Student: The target is the copper resistance protein CopC from Hyphomicrobiales: MMKQVMMAGLIAGLLTGAARAHGETRMTTPADGATLDSAPETIELRFAEPSRVLNVQMAHRAGGANHTAKLDLPTRAPVETLVLEPDFMGAGAYRFSYRALGTDGHVMTGSFSFTVSGE

The starting minibinder is: MDPEDMSIDDLLIALQDLAMKFDLSGGKRDKKAVKRAKRLLKVLKRHIAFEGENKEVFENAYDYFKKKLQ

Co-folded model of the target and the binder:
């Protein structure tokens, strides 16, 4: 059952991301502004062209508490897709901020946010 | 942090931070910030000299920041 479900998920994500991308970032998973029932296993950044990610920072807010962490990067090579496994801290608001070097030598800054409503 | 101890990625981040500061200050150029920018660019250029496959991309970044932070 190598199905339209897997292809549809990828295709829908690409099309949605492309329609809402800002500059060099094509899309994110979870999508910016999403509300999720539980923390995802991974986050994904998809770039319009191969990009060297310089850093990613996670910020978490819940019940008046704030936590910020710099994420370890699995590669320093340029990638079209970066998949990370953040150490999520449960329900709350999450914001991911990143910087990436494009092939033209510009450093772009981007962010996306989502909320985990309950675990 | 002393630029000599920074990775190429951290150098690029620091240069972007200075570029943003110059933009936010309406073009005012703090002498300390200009001196730091020049130091960061010098160290970046030295890193680029040892790059193989990524040299062109880092040279593009150097040229951009040199023009931006002058």
């Amino acid at each position: 059952m190598m199905k339209q479900v897997m292809m549809a998920g990828l295709i829908a994500g690409l099309l949605t991301g492309a329609a809402r991308a800002h500059g060099e970032t094509r899309m994110t998973t979870p999508a910016d502004g999403a509300t999720l029932d539980s923390a995802p296993e991974t986050i994904e950044l998809r770039f319009a062209e191969p990009s060297r990610v310089l850093n990613v920072q996670m910020a978490h807010r819940a019940g008046g508490a704030n936590h910020t962490a710099k994420l370890d990067l699995p590669t320093r090579a340029p990638v079209e897709t970066l998949v990370l496994e953040p150490d999520f801290m449960g329900a709350g608001a999450y914001r991911f901020s990143y910087r990436a070097l494009g092939t033209d030598g510009h450093v772009m800054t981007g962010s996306f946010s989502f909320t985990v409503s309950g675990e | 942090m002393d630029p000599e101890d920074m990775s190429i990625d951290d150098l690029l981040i620091a240069l972007q931070d200075l570029a943003m500061k110059f933009d936010l200050s309406g073009g005012k150029r703090d002498k300390k910030a200009v001196k730091r920018a020049k130091r960061l660019l010098k160290v970046l250029k030295r890193h680029i000299a040892f790059e193989g496959e990524n040299k062109e991309v880092f040279e593009n970044a150097y040229d951009y920041f040199k023009k931006k932070l002058q």

Tutor: Every structure we discuss, and every gain, loss or tie in binding, is a computational estimate rather than a measurement.

Student: True or false: the design with binder replacements D9→S/L12→M/D17→P/F58→W binds less tightly than the starting one, our incumbent.

Tutor: True, it is predicted to bind far less tightly, with no reliable placement on CopC. In the incumbent, D9 forms salt bridges with target R52 and R76, and D17 with target R99. L12 rests on target L54, and F58 on target R52 and L101. Losing the acids and putting proline inside helix 1 could each hurt, but their effects can't be separated.

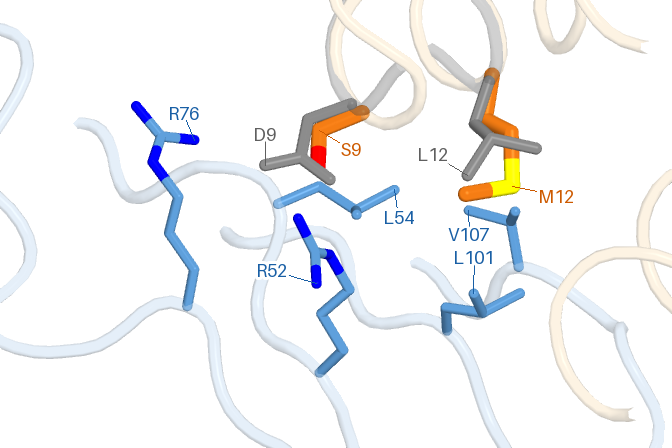
Binder D9→S/L12→M overlaid on the incumbent's pose near target R52, L54 and R76, with old side chains gray, new ones orange and target residues blue. In every panel, a dashed line is a polar contact in that particular model; a bond that most other predictions lack is treated as absent in the text.

Student: Would I13→D be worth keeping for binding purposes?

Tutor: No, predicted binding declines sharply, and the pose becomes uncertain. I13 lies against target L54, N55 and R99, with a backbone hydrogen bond to R99. Aspartate is shorter and charged, and in this particular binder it apparently can't make up for the lost packing.

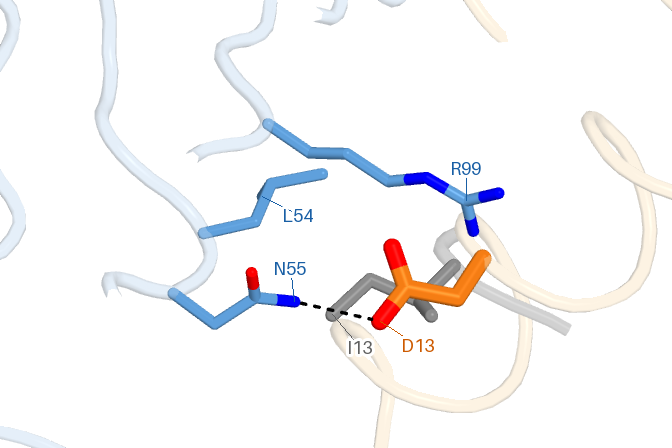
Binder I13→D beside target L54, N55 and R99.

Student: How is the thermodynamic favorability of binding affected by L12→M/Q16→L/D17→W/Y64→D?

Tutor: It is computed to fall steeply, leaving no dependable complex. Q16 hydrogen-bonds to target R99, T109 and the backbone of V107, which a leucine side chain cannot do. Tryptophan gives up D17's salt bridge, while the contacts of L12 with target L54 and Y64 with target H106 are also at stake. Any of these could contribute.

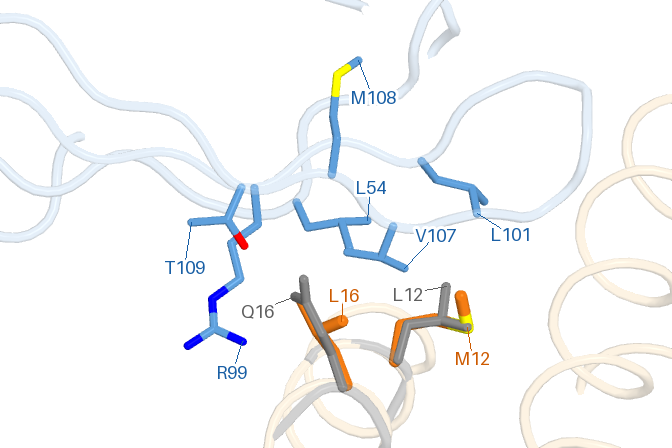
Binder Q16→L/L12→M superimposed on the incumbent's pose, near target L54, R99, V107 and T109.

Student: True or false: D9→W/I13→W/F58→E/N60→S weakens binding.

Tutor: True, greatly so in the prediction, which finds no convincing arrangement. Tryptophans at 9 and 13 may crowd the surface around target L54, and glutamate replaces the ring lying on target L101. N60, which hydrogen-bonds to the backbone of target T103, is shortened too. No single cause stands out.

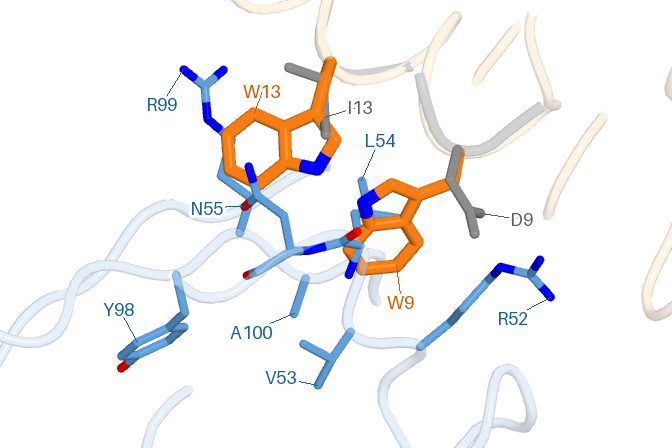
Binder I13→W/D9→W placed on the incumbent's pose, by target R52, L54, N55 and R99.

Student: Is D10→S/I13→T/D17→G/Y64→L worth adopting?

Tutor: No, modelled binding is much poorer, and the docking is unresolved. D10 has no lasting contact to lose, but I13 and D17 both touch target R99, and Y64 meets target H106. Plausibly the smaller residues loosen the hold on R99, while glycine also destabilizes helix 1.

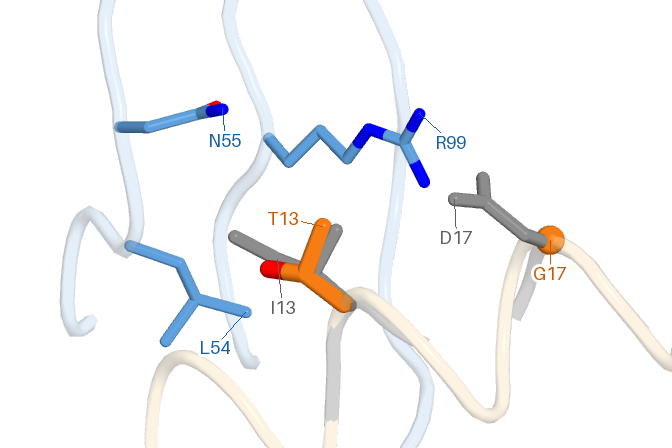
Binder I13→T/D17→G overlaid on the incumbent's pose, facing target L54, N55 and R99.

Student: What happens to the favorability of binding with I13→V/V57→R/F58→V/Y64→N?

Tutor: It drops a long way in the prediction, without a trustworthy pose. V57 sits on target L101 and T103, and arginine there would bring positive charge close to target R52. The other replacements shrink side chains that cover target L54, L101 and H106. Repulsion and lost packing are both possible explanations.

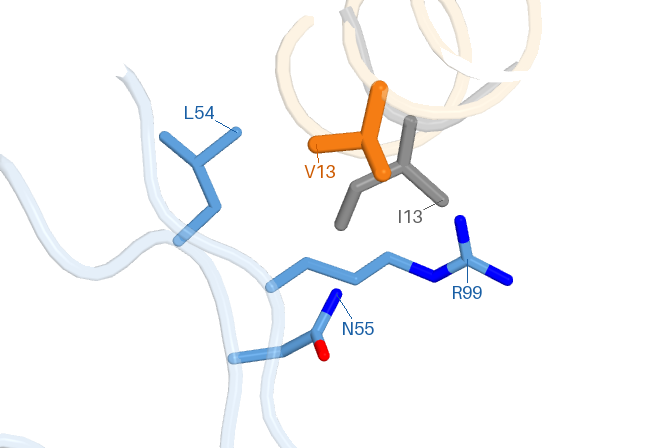
Binder I13→V next to target L54, N55 and R99.

Student: True or false: the L12→M/Q16→F/F58→Q/Y64→F design binds less tightly than the incumbent.

Tutor: True, predicted binding is far weaker, and the binder has no clear position. The changes at 12 and 64 are chemically mild. However, phenylalanine cannot make Q16's side-chain hydrogen bonds, and glutamine puts a polar group where F58 covers target L101. I suspect those mismatches, though neither is isolated.

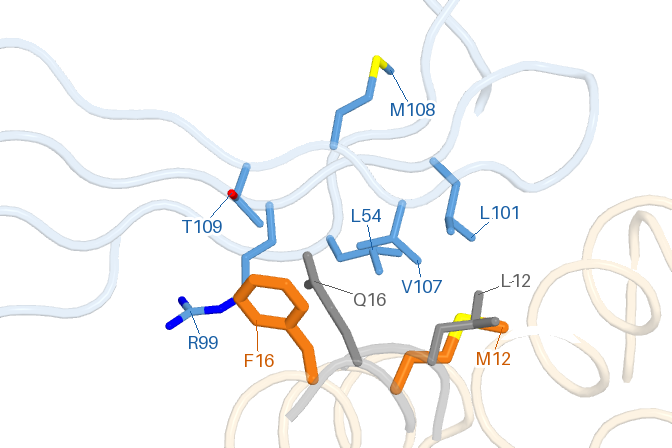
Binder Q16→F/L12→M near target L54, R99, V107 and T109.

Student: If M20→E/L40→A/V57→L were adopted, would it be worth keeping?

Tutor: Yes, predicted binding improves, and this design becomes the incumbent. V57 touched target L101 and T103, whereas the longer leucine lies against L101 and R52. M20 had no persistent contact, and E20 just grazes target R99. Position 40, in helix 2, stays off the interface.

Elsewhere, binder Y64 gains contact with target G105, Q16 loses its hydrogen bonds to target R99 and V107, and N60 leaves target D104. Leucine's reach and an acid near arginine may both help, but the credit belongs to the set.

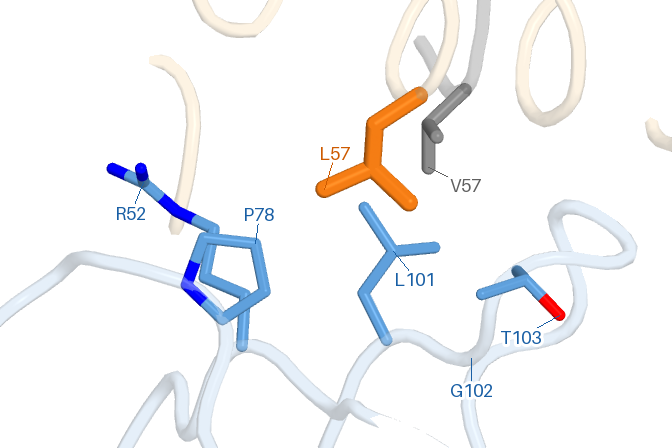
Binder V57→L among target R52, L101 and T103.

Student: How does Y64→V affect the favorability of binding?

Tutor: It goes up in the prediction, so V64 joins the incumbent. Valine touches target G105 and H106 just as tyrosine did, so the aromatic ring appears unnecessary. Meanwhile, binder Q16 recovers its hydrogen bonds to target R99 and the V107 backbone, and D9 settles against target R76. Perhaps the smaller side chain lets the whole binder seat better.

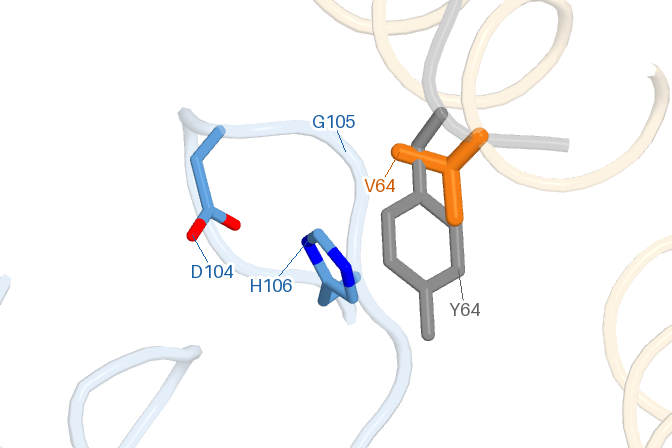
Binder Y64→V beside target D104, G105 and H106.

Student: True or false: N54→E, in a binder loop, makes binding less tight.

Tutor: True, and the computed loss is large, with the pose now in doubt. N54 only brushes target R52 and P78, and an acid might seem a natural partner for that arginine. The contacts don't explain this result, although asparagine may help shape the loop before helix 3.

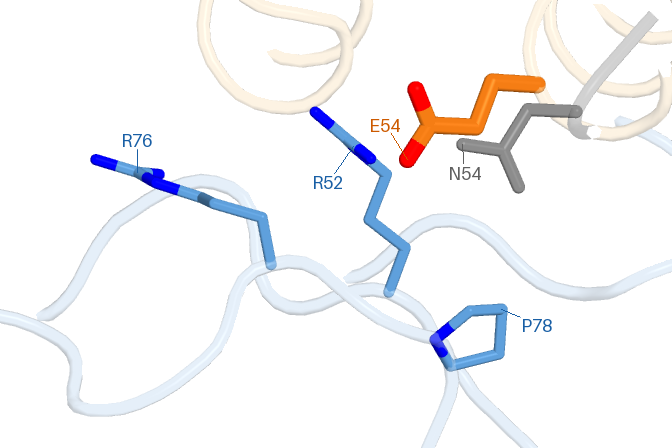
Binder N54→E superimposed on the incumbent's pose, near target R52, R76 and P78.

Student: Would L12→S be worth keeping?

Tutor: No, predicted binding falls drastically, and no credible complex emerges. Binder L12 meets target L54, a hydrophobic pairing that shields both from water. Serine is small and polar, so it probably leaves that patch uncovered. As a lone replacement, it shows directly that position 12 matters in the model.

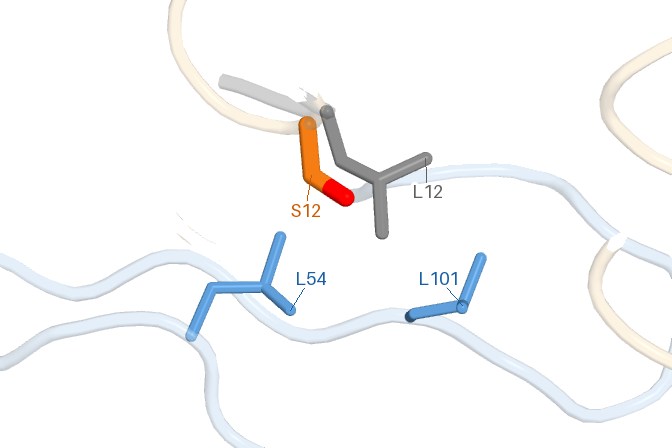
Binder L12→S placed on the incumbent's pose, opposite target L54 and L101.

Student: How is favorability affected by D9→Q/L12→E/F58→M/A61→V?

Tutor: It is expected to go down severely, with no secure placement. Glutamine lacks the charge D9 offers target R52 and R76, and glutamate puts a charge against target L54. Methionine removes F58's ring, while valine adds bulk where A61 fits against target L101 and G105. The change at 12 might suffice, given the serine result, but that is an inference.

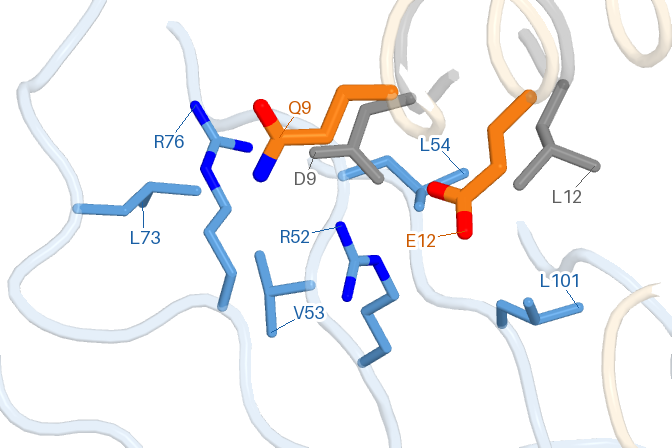
Binder D9→Q/L12→E overlaid on the incumbent's pose, around target R52, L54 and R76.

Student: True or false: the D10→Y/I13→G/D17→A design binds less tightly than the incumbent.

Tutor: True, by a wide predicted margin, and its orientation is unsettled. D10 only skims target K70. Glycine removes I13's packing on target L54, N55 and R99, and alanine removes D17's salt bridge to R99. Neither offers a polar side chain in exchange, which may account for the decline.

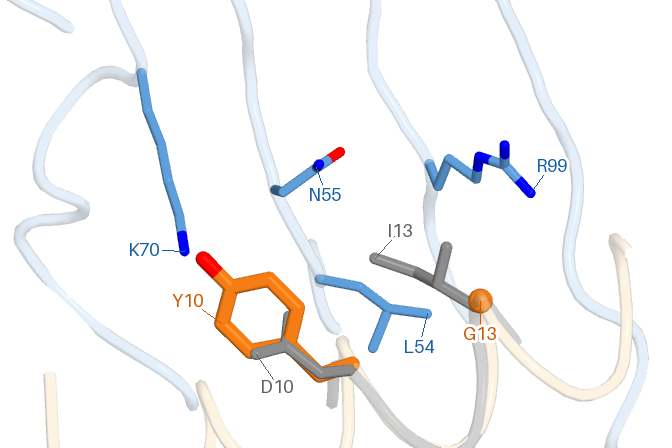
Binder I13→G/D10→Y set on the incumbent's pose, near target L54, N55, K70 and R99.

Student: Would I13→D/H47→K/F50→G/G52→P be worth adopting?

Tutor: Yes, computed binding improves, making this the new incumbent. In place of isoleucine's packing, D13 hydrogen-bonds to target N55 and forms a salt bridge and a backbone hydrogen bond with target R99. Binder E20 now makes its own salt bridge to R99 and hydrogen-bonds to target T109. In return, Q16 loses its hydrogen bonds to target R99 and V107, and D9 loses its packing on target R76 while keeping the salt bridge.

I13→D alone was very unfavorable in the starting binder, so context evidently matters. Binder positions 47, 50 and 52 have no stable target contact before or after, but may reshape the end of helix 2 and the following loop. They, or the replacements kept earlier, could be what accommodates the aspartate.

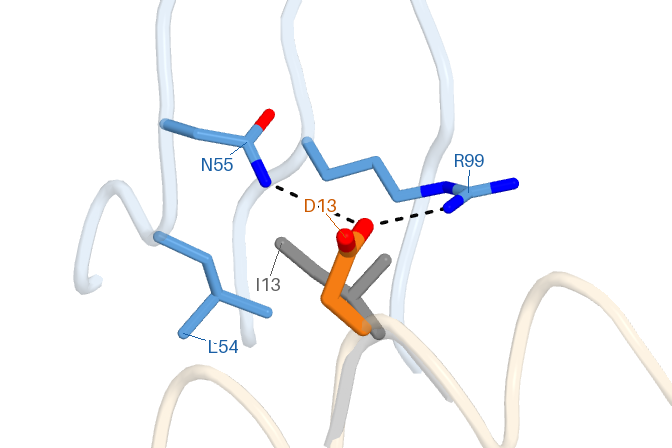
Binder I13→D facing target L54, N55 and R99.

Student: How does D17→S affect the favorability of binding?

Tutor: It is essentially unaffected in the prediction, so the incumbent keeps D17. The salt bridge to target R99 becomes a hydrogen bond from serine. With binder D13 and E20 already pairing with that arginine, another negative charge is probably dispensable.

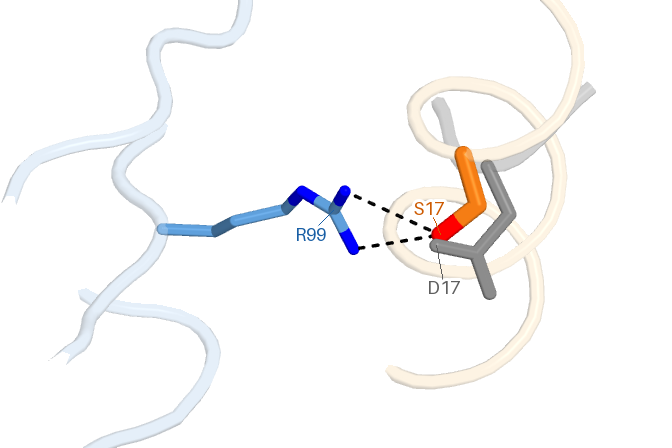
Binder D17→S beside target R99.

Student: True or false: Q16→H/E20→M/L57→D makes binding less tight.

Tutor: True, it is modelled as far weaker, with no well-defined pose. Q16 lies against target R99 and V107, where a histidine ring may fit poorly. Methionine forfeits E20's bonds to target R99 and T109. Aspartate replaces L57's nonpolar contact with target R52, L101 and T103, and burying a charge beside L101 could be costly. Their shares of the loss are unknown.

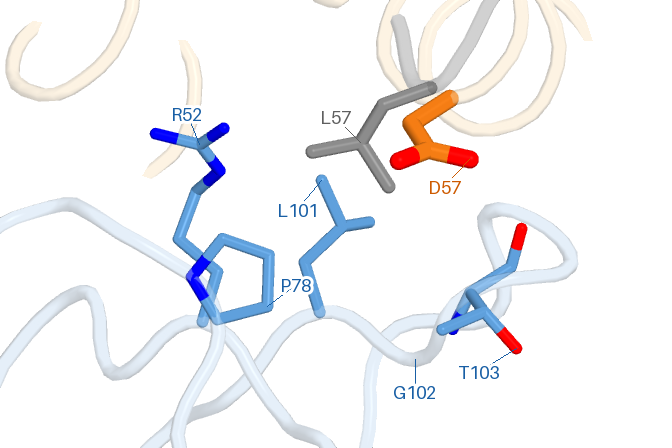
Binder L57→D among target R52, L101 and T103.

Student: Is L12→V/D13→S/D17→R/F58→W worth keeping?

Tutor: No, predicted binding declines heavily, and the complex is uncertain. Swapping D13 for serine and D17 for arginine removes acids from around target R99 and adds a like charge, which probably repels it. Valine may also fall short of target L54, and tryptophan may overfill F58's place on target R52 and L101.

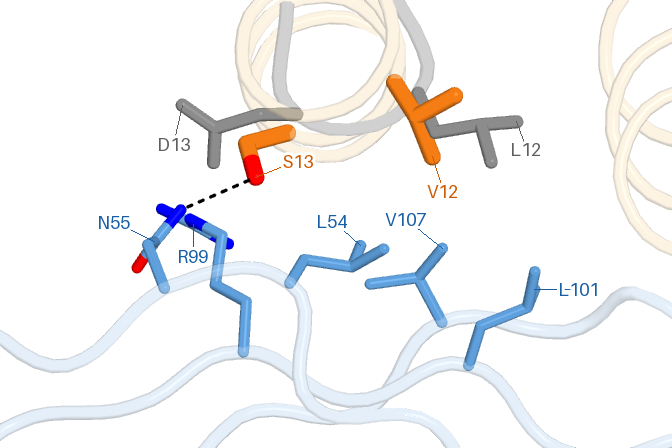
Binder D13→S/L12→V near target L54, N55 and R99.

Student: Which design is best overall?

Tutor: The one carrying I13→D/M20→E/L40→A/H47→K/F50→G/G52→P/V57→L/Y64→V. It has a confidently modelled interface and is predicted to bind far better than the start.

Its sequence is: MDPEDMSIDDLLDALQDLAEKFDLSGGKRDKKAVKRAKRALKVLKRKIAGEPENKELFENAYDVFKKKLQ

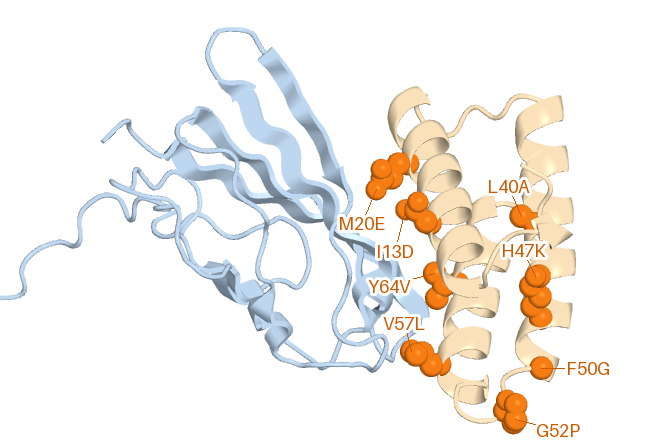
The whole final complex, with the target pale blue, the binder pale orange and side chains that differ from the start as orange spheres.

Student: What does this target want from a binder?

Tutor: The predictions favor acids facing CopC's arginines and well-fitted nonpolar side chains over its leucines. On binder helix 1, D9 pairs with target R52 and R76, while D13, D17 and E20 surround target R99. Serine serves about as well at 17 with the other acids present, and aspartate at 13 is favored only in the later context. L12 covers target L54, and Q16 lies against target R99 and V107.

On binder helix 3, the predictions favor L57 and F58 over target R52 and L101, a small A61 near target G105, and valine over tyrosine at 64, beside target H106. N60 hydrogen-bonds to the target's T103 backbone, and F65 covers target V107, though neither is tested alone.

They argue most directly against serine at binder position 12 and glutamate at binder position 54. More tentatively, since the evidence comes from combined replacements, they disfavor positive charge facing the target's arginines, polar residues over target L101, tryptophans crowded into the interface, and proline or glycine within helix 1.